Minibinder edits against bacterial ribosomal RNA large subunit methyltransferase H

The site on bacterial ribosomal RNA large subunit methyltransferase H posed a problem of mixed chemistry. Tryptophan, proline and valine offered nonpolar surface, but close by lay acidic and basic side chains and loops with exposed backbone. A binder had to cover the greasy parts without leaving buried polar groups unpaired.

Target sequence: MRLWVLAIGSKMPAWVEAGVAEYSARMPPQLRVEWRGLPLARRGRSGDPVRWRREEGERILAATPAGAERIALEVNGRNLDSEALAQRIDTWFHSGRDVALWVGGPDGLDPALQPDWRWSLSPLTLAHPVVRVVLAEQLYRAWSIQAGLPYHRGGEE

Starting minibinder sequence: SLFRLPNLPLDERVLEAIFQFAIEAIAYLESGDDDDDDDDEESAVYYREFLAQFDPDQIALLAALKRRAKENDDAALTAEQGREILALLQRQ

The predicted pose of the binder on its target:
Amino acid sequence: MRLWVLAIGSKMPAWVEAGVAEYSARMPPQLRVEWRGLPLARRGRSGDPVRWRREEGERILAATPAGAERIALEVNGRNLDSEALAQRIDTWFHSGRDVALWVGGPDGLDPALQPDWRWSLSPLTLAHPVVRVVLAEQLYRAWSIQAGLPYHRGGEE
Amino acid sequence: SLFRLPNLPLDERVLEAIFQFAIEAIAYLESGDDDDDDDDEESAVYYREFLAQFDPDQIALLAALKRRAKENDDAALTAEQGREILALLQRQ
């Protein structure tokens, strides 16, 4: 199976790409993470966030594999602790169904999109480049819990 | 208390990423060239979004952190500064 991260923003700093790659490379072949950056809608002279979200949402939907579980990353989604995310990772590991994670642009995801459920990585609004590194780390941490690896305690107490 | 990230310990590389992004956002602000509408617009949108969360005193703090980082290459200090920025965001 593949875990597709479909994120608005096609040009990221090298440190973002390096951080994402480091965690994603540690994922097992059964949970292969595929990162796909999609262009932002142009924010030129028009100040219309409704149009920008719609254009970006159309790009996300077009990139979503058929039959994949659709998960929207949104501040108001479900909060998952490490164990709950690890249970999700275990389900994905054994199901073989593709998963598509939707990461919106600066104005959020188009509300007309129909995910299967919504996930909140943080109740705070994080800058989208930082969100990518956090997401990559959280996916690996959840895998490390399921695999019994020492990483899941992740640093100091 | 609305924040669940303390239940998920943050790796030092995540803290470093937060700091690095803040440094780049401040460099964007200090450049003073904000009227270009080109392919770099994506980064500018994210920098403006990030900076809008802070008042002027907090912006001055971030600028001071940037100056310290320019004079210092200690990775442990970078993670500590990332933790400081996260604490500012949590007070919002």

All structures and binding effects were computed by a model, and none was measured. Each mutant was made from, and compared with, the best design so far, called the current lead. Edits always refer to binder residues.

Mutant 1. Glu24Val + Glu42Asp was far inferior to the starting design by the score, and the model could not place it reliably. In the binder's first helix, Glu24 had hydrogen-bonded to target Trp15, which valine cannot do. In the second helix, Glu42 had bonded to the backbone of target Ser10 and Lys11, which the shorter aspartate may not have reached.

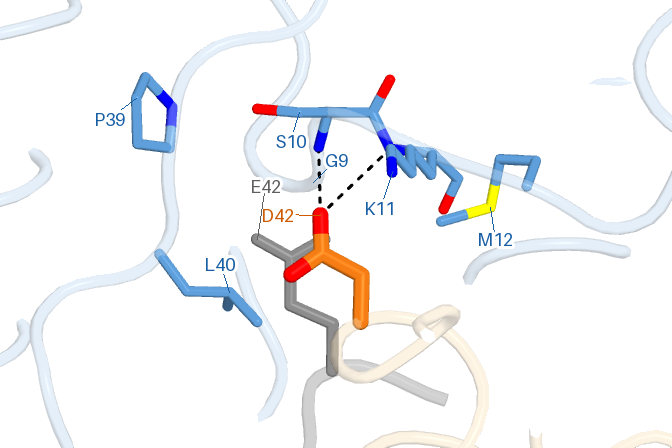
Glu42Asp near target Ser10, Lys11 and Leu40, with the old side chain gray, the new one orange and target residues blue. Each close-up shows one of several predicted models, with close polar atoms joined by dashes; only those that persist from model to model count as bonds in the text.

Mutant 2. Leu8Glu + Tyr46Gln left predicted binding about unchanged. In the binder's N-terminal loop, Glu8 traded packing against target Gln138 for hydrogen bonds to Ser82 and His152. In the second helix, Tyr46 had bonded to the backbone of target Ile8 and touched Met12, Pro106, His128 and Pro129, whereas glutamine kept only Pro129. Gains and losses may have cancelled, and neither edit was kept.

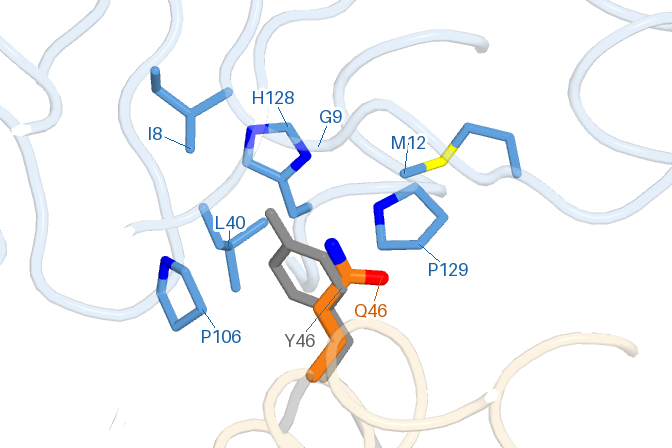
Tyr46Gln among target Ile8, Met12, Pro106, His128 and Pro129.

Mutant 3. Pro9Phe + Val45Ile outperformed the starting design in silico and became the current lead. Like the proline before it, Phe9 lay against target Arg141, and an aromatic ring can pair well with arginine. Ile45, in the second helix, retained target Pro106 but lost Leu40. Larger nonpolar side chains may have buried more surface, though the credit could not be divided.

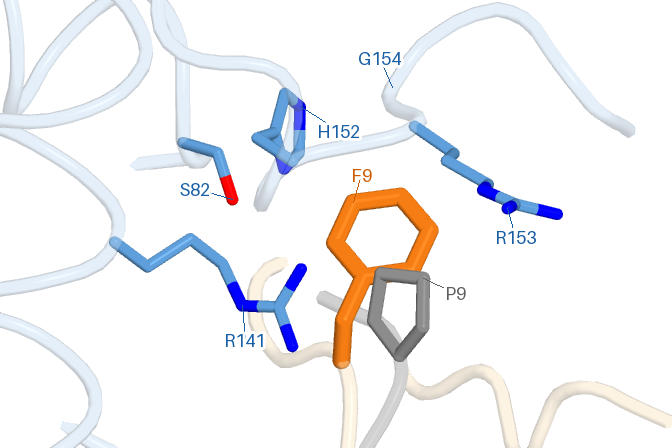
Pro9Phe near target Arg141 and His152.

Mutant 4. Phe21Met + Asp40Leu was predicted to strengthen binding, and both edits were carried forward. Met21, in the first helix, met the same target residues as phenylalanine: Trp15, Ala127, Pro129 and Val130. Its flexible chain may have fitted that nonpolar patch better. Binder position 40, in the acidic loop between the first two helices, made no lasting contact either way, though binder Ile45 gained target Arg43. The contacts did not clearly explain the gain.

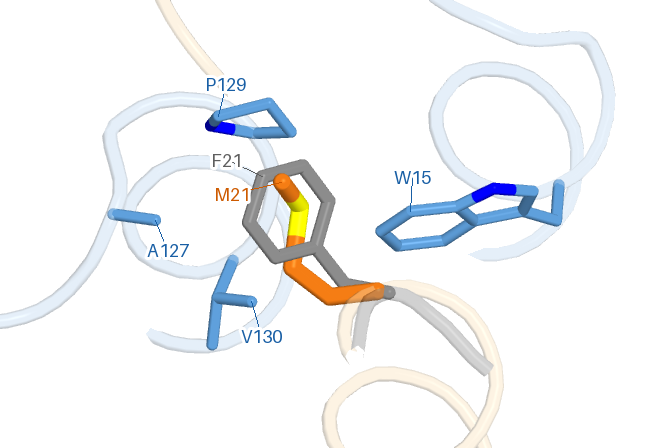
Phe21Met against target Trp15, Ala127, Pro129 and Val130.

Mutant 5. For Asp11Tyr + Gln53Thr, the predicted effect was strongly negative. Asp11, just before the first helix, had hydrogen-bonded to target Tyr23 and Tyr151 despite the nearby negative charge of Glu137. Tyrosine lost those bonds and rested on target Glu137 and Arg141, suggesting that a ring was a poor substitute for the carboxylate. Binder position 53 only grazed the target before and after. The current lead stood.

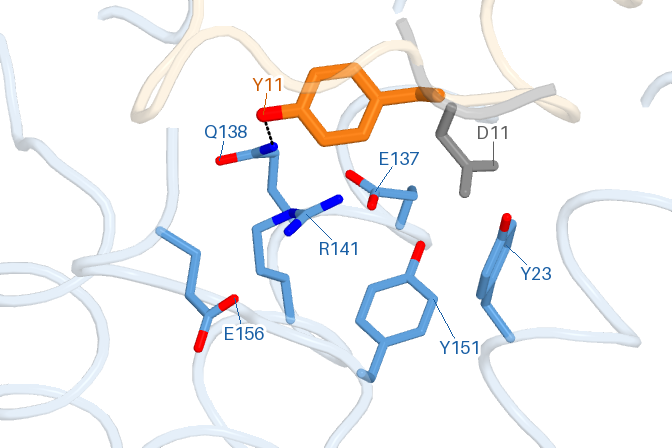
Asp11Tyr among target Tyr23, Glu137, Arg141 and Tyr151.

Mutant 6. Glu24Leu + Phe50Ile underperformed badly in silico, with no dependable binding geometry. Leucine could not reproduce the hydrogen bond from Glu24 to target Trp15. Isoleucine also replaced the second-helix ring that had covered target Ala127. Either loss could have been responsible, and both edits were dropped.

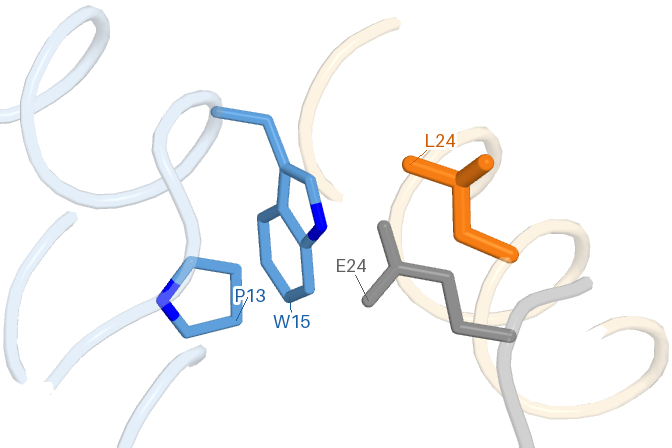
Glu24Leu beside target Pro13 and Trp15.

Mutant 7. Phe3Lys + Asp37Pro was level with the current lead by the score and was not adopted. Binder position 3 had no persistent contact as either residue. In the acidic loop, Asp37 had just brushed target Gly44, while proline settled against Arg45. Both positions appeared peripheral in this design.

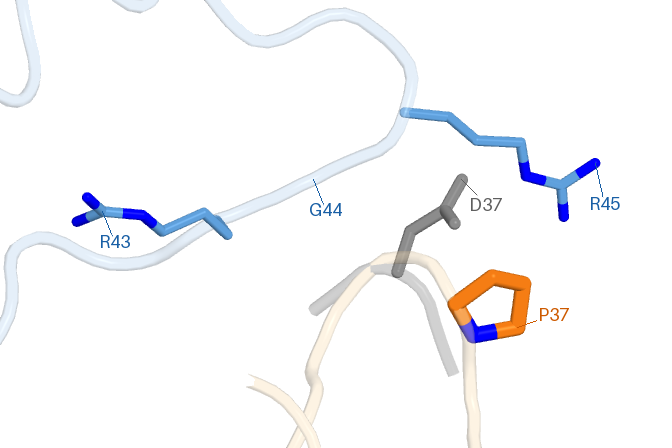
Asp37Pro near target Arg43, Gly44 and Arg45.

Mutant 8. Val14Ser + Glu42Asp + Glu49Asn was predicted to weaken binding sharply, and its placement was uncertain. In the current lead, Val14 of the first helix packed against target Glu137, Glu42 bonded to the Ser10 and Lys11 backbone, and Glu49 of the second helix bonded to His128. All three replacements were smaller, so lost reach was a plausible cause. The edits were discarded.

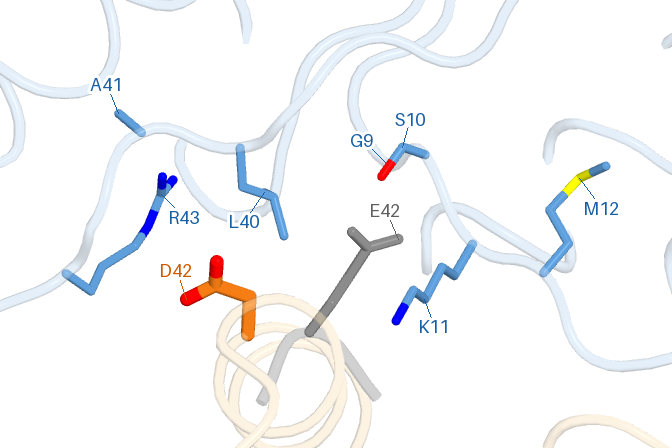
Glu42Asp beside target Gly9, Ser10, Lys11 and Leu40.

Mutant 9. Asp11Phe + Asp37Gly + Glu42Arg proved far inferior by the score and gave no trustworthy complex. Phenylalanine could not accept hydrogen bonds from target Tyr23 and Tyr151. Arginine put a donor where Glu42 had offered acceptors to the target backbone, and a positive charge near target Lys11. Both seemed likelier causes than the edit at the peripheral binder position 37. None was retained.

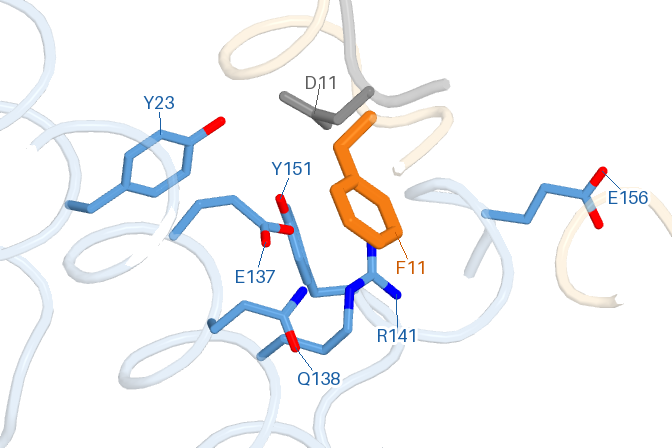
Asp11Phe among target Tyr23, Glu137, Arg141 and Tyr151.

Mutant 10. The predicted effect of Leu8Val + Asp11Tyr + Arg13Gln was negative, so the current lead remained. Val8 and Tyr11 both lost steady contact with the target. In the first helix, Gln13 replaced a salt bridge to target Glu22 with hydrogen bonds to Glu22 and Tyr23, and removed a positive charge near Arg26. That exchange may have softened the loss relative to mutant 5, but it was not tested alone.

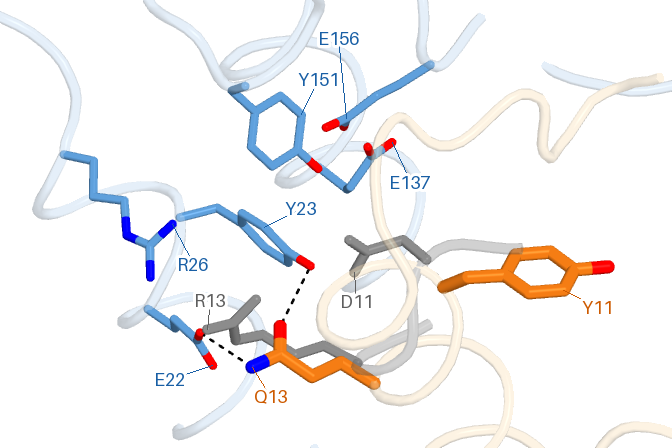
Asp11Tyr + Arg13Gln near target Glu22, Tyr23, Arg26 and Tyr151.

Mutant 11. Glu24Leu + Glu42Tyr greatly underperformed the current lead in silico and could not be positioned with confidence. As in mutant 1, both glutamates that had bonded to target Trp15 and the Ser10–Lys11 loop were gone. A bulky tyrosine probably suited that loop no better than a short aspartate. The pair was set aside.

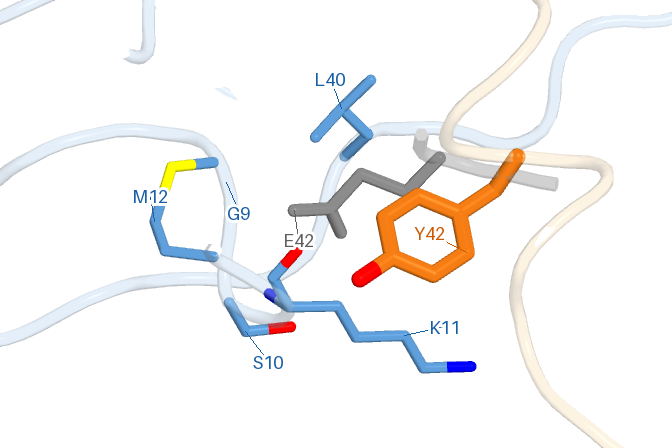
Glu42Tyr laid onto the earlier design's pose, near target Ser10, Lys11 and Leu40.

Mutant 12. Asp11Ser + Glu24Lys was predicted to weaken binding substantially and was not kept. Ser11 preserved the hydrogen bond to target Tyr23 but lost the one to Tyr151. Lys24 scarcely reached target Trp15, and its amine could not accept a bond from the indole NH. Staying polar was apparently not enough at one or both positions.

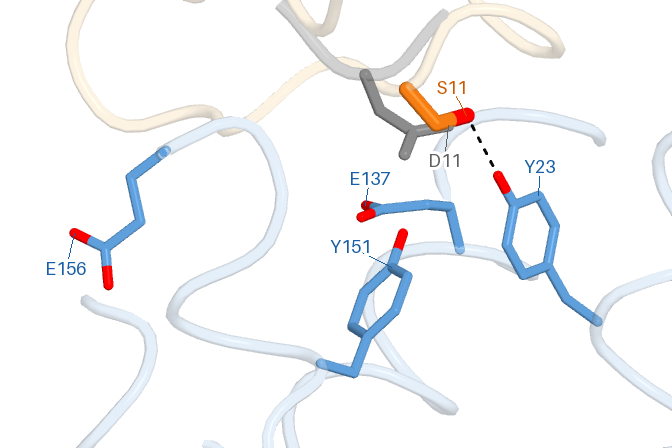
Asp11Ser near target Tyr23, Glu137 and Tyr151.

Mutant 13. Leu8Asn + Phe9Leu made no appreciable difference in silico. Asn8 gave up target Gln138 and only skimmed Gly155. Phe9 had no stable contact in the current lead, whereas Leu9 touched target Gly155 and bonded to Arg141 through its backbone. The loop seemed to swap one modest set of contacts for another, and the current lead stayed.

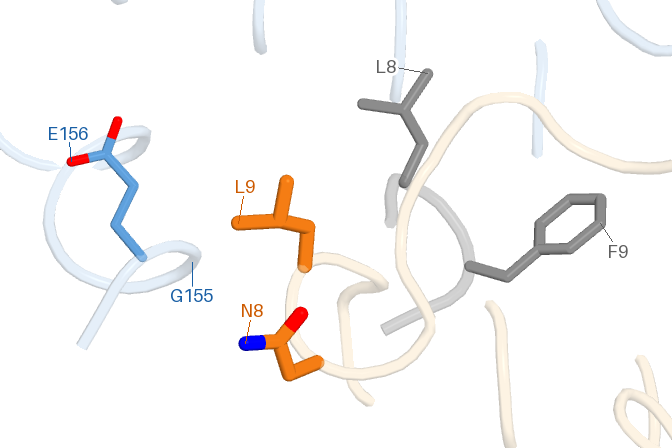
Leu8Asn + Phe9Leu near target Gly155 and Glu156, with the old binder laid onto the new pose.

Mutant 14. Leu8Ser + Asp37Pro was superior by the score and became the current lead. Ser8 exchanged packing against target Gln138 for a hydrogen bond to Glu137, a natural partner for a hydroxyl. Binder Phe9 gained target Ser122, and binder Gln53 bonded to the Thr125 backbone. Pro37 made no lasting contact and had been part of the neutral mutant 7, so serine was the likelier contributor, although it was not isolated.

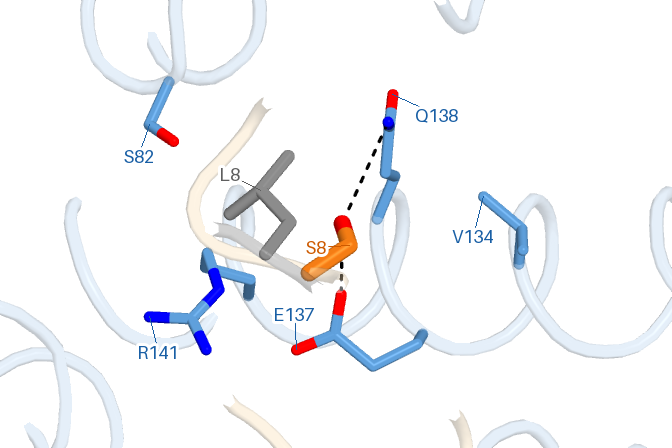
Leu8Ser near target Val134, Glu137, Gln138 and Arg141.

Mutant 15. Ile18Arg + Asp39Gly had a large negative predicted effect, and the model found no convincing arrangement. Ile18, in the first helix, had only lightly touched target Val130, as had Asp39 with target Arg43. Such slight contacts explained little, though a long, charged arginine may have been hard to accommodate beside the nonpolar patch. Both edits were dropped.

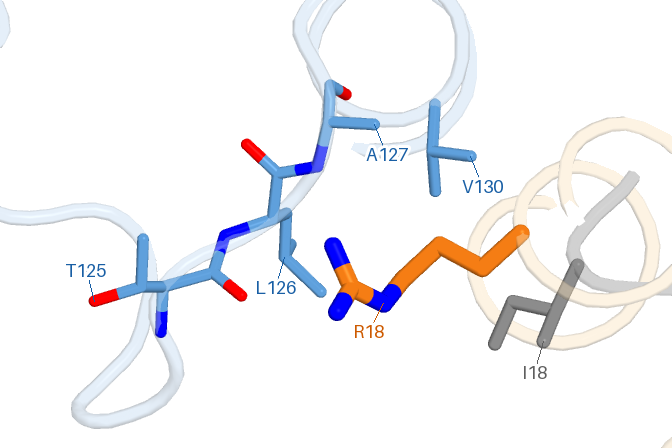
Ile18Arg laid onto the earlier design's pose, near target Leu126, Ala127 and Val130.

Mutant 16. Ala17Leu + Asp38Met fell far below the current lead by the score and was discarded. Leu17 still touched target Trp15 and Val133, but the binder shifted. Binder Ser8 lost its bond to target Glu137, and Phe9 came away from Ser122 and Leu126. The larger side chain may have wedged the first helix outward. Met38 also lost most of the contact that aspartate had made with target Arg45.

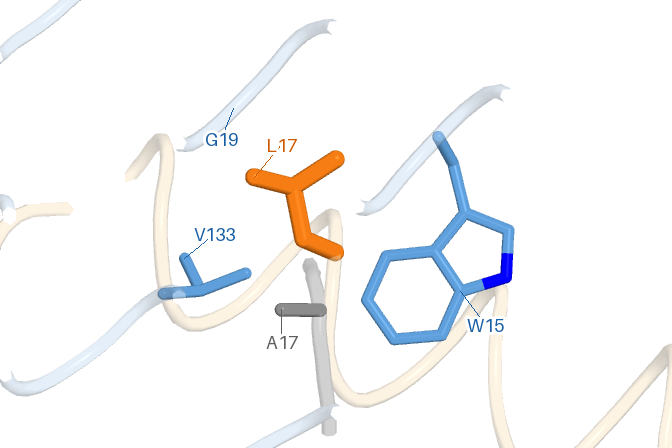
Ala17Leu against target Trp15, Gly19 and Val133.

Mutant 17. Asp11Glu + Ser43Gln + Glu49Gln was predicted to strengthen binding, and all three edits were carried forward. Glu11 gave up the hydrogen bonds to target Tyr23 and Tyr151, but its extra methylene apparently let it form a salt bridge with Arg141. Gln49 switched from target His128 to a hydrogen bond with the Pro106 backbone, for which an amide supplies a donor. Gln43, in the second helix, made only glancing contacts, while binder Glu42 added bonds to target Ser10 and the Leu40 backbone. No single edit could be credited.

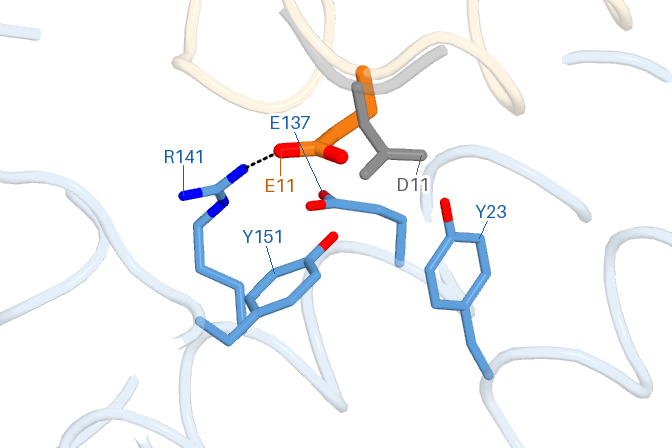
Asp11Glu among target Tyr23, Glu137, Arg141 and Tyr151.

Mutant 18. Gln53Leu + Glu80Ala + Leu89Arg underperformed severely in silico, leaving the binding mode unresolved and the current lead in place. Gln53 had made slight contact with target Thr125. In the fourth helix, Glu80 had no regular partner and Leu89 lay at the edge of target Leu124 to Leu126. These contacts did not account for the loss, and disturbed packing within the binder was one possibility.

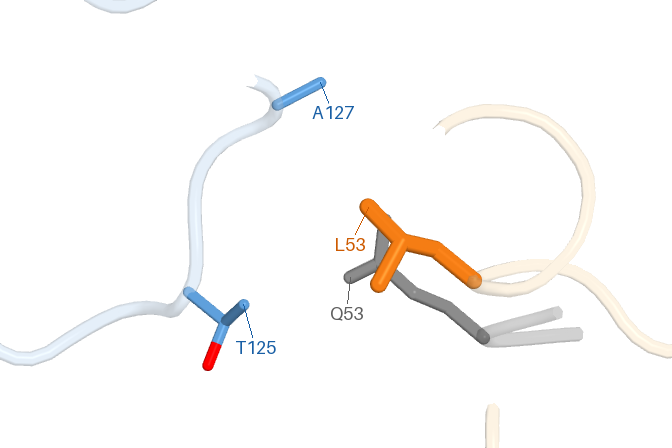
Gln53Leu near target Thr125 and Ala127.

Mutant 17 was the best design overall, far superior to the start by the score and with a confidently modelled interface. It carried Leu8Ser + Pro9Phe + Asp11Glu + Phe21Met + Asp37Pro + Asp40Leu + Ser43Gln + Val45Ile + Glu49Gln.

Final sequence: SLFRLPNSFLEERVLEAIFQMAIEAIAYLESGDDDDPDDLEEQAIYYRQFLAQFDPDQIALLAALKRRAKENDDAALTAEQGREILALLQRQ

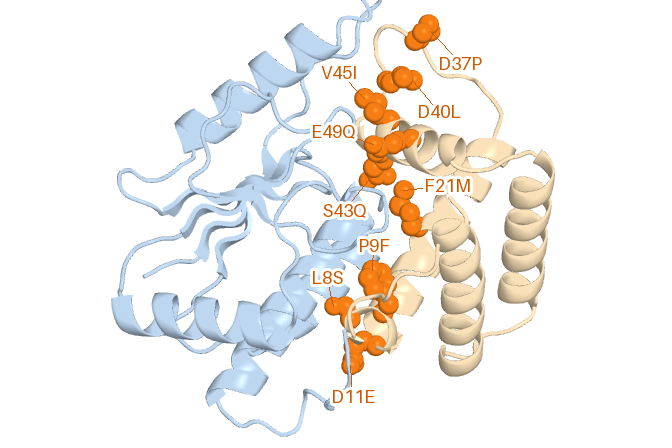
The final complex, with the target pale blue, the binder pale orange and side chains that differ from the start as orange spheres.

The predictions favored a nonpolar center held by well-placed polar groups, though every edit was tested in combination. On target Trp15 and the neighboring Ala127, Pro129, Val130 and Val133, the best design placed a small Ala17, a flexible Met21 and an aromatic Phe50. Binder Phe9 covered target Leu124, Leu126 and Val134, and Ile45 and Tyr46 packed around target Pro106, although Tyr46 was not shown to be essential.

Around that center, the predictions favored glutamate at binder position 24 for target Trp15, and at 42 for the Ser10–Lys11 backbone. They also favored a carboxylate at 11, with glutamate reaching target Arg141, a hydroxyl at 8 for Glu137 and an amide at 49 for the Pro106 backbone. Binder Arg13 and Asp38 completed salt bridges to target Glu22 and Arg45. The changes to avoid, by the same predictions, were replacing Glu24 or Glu42, putting an aromatic or uncharged residue at 11, adding bulk at 17, and placing arginine at 18 or 89 beside the target's nonpolar surface.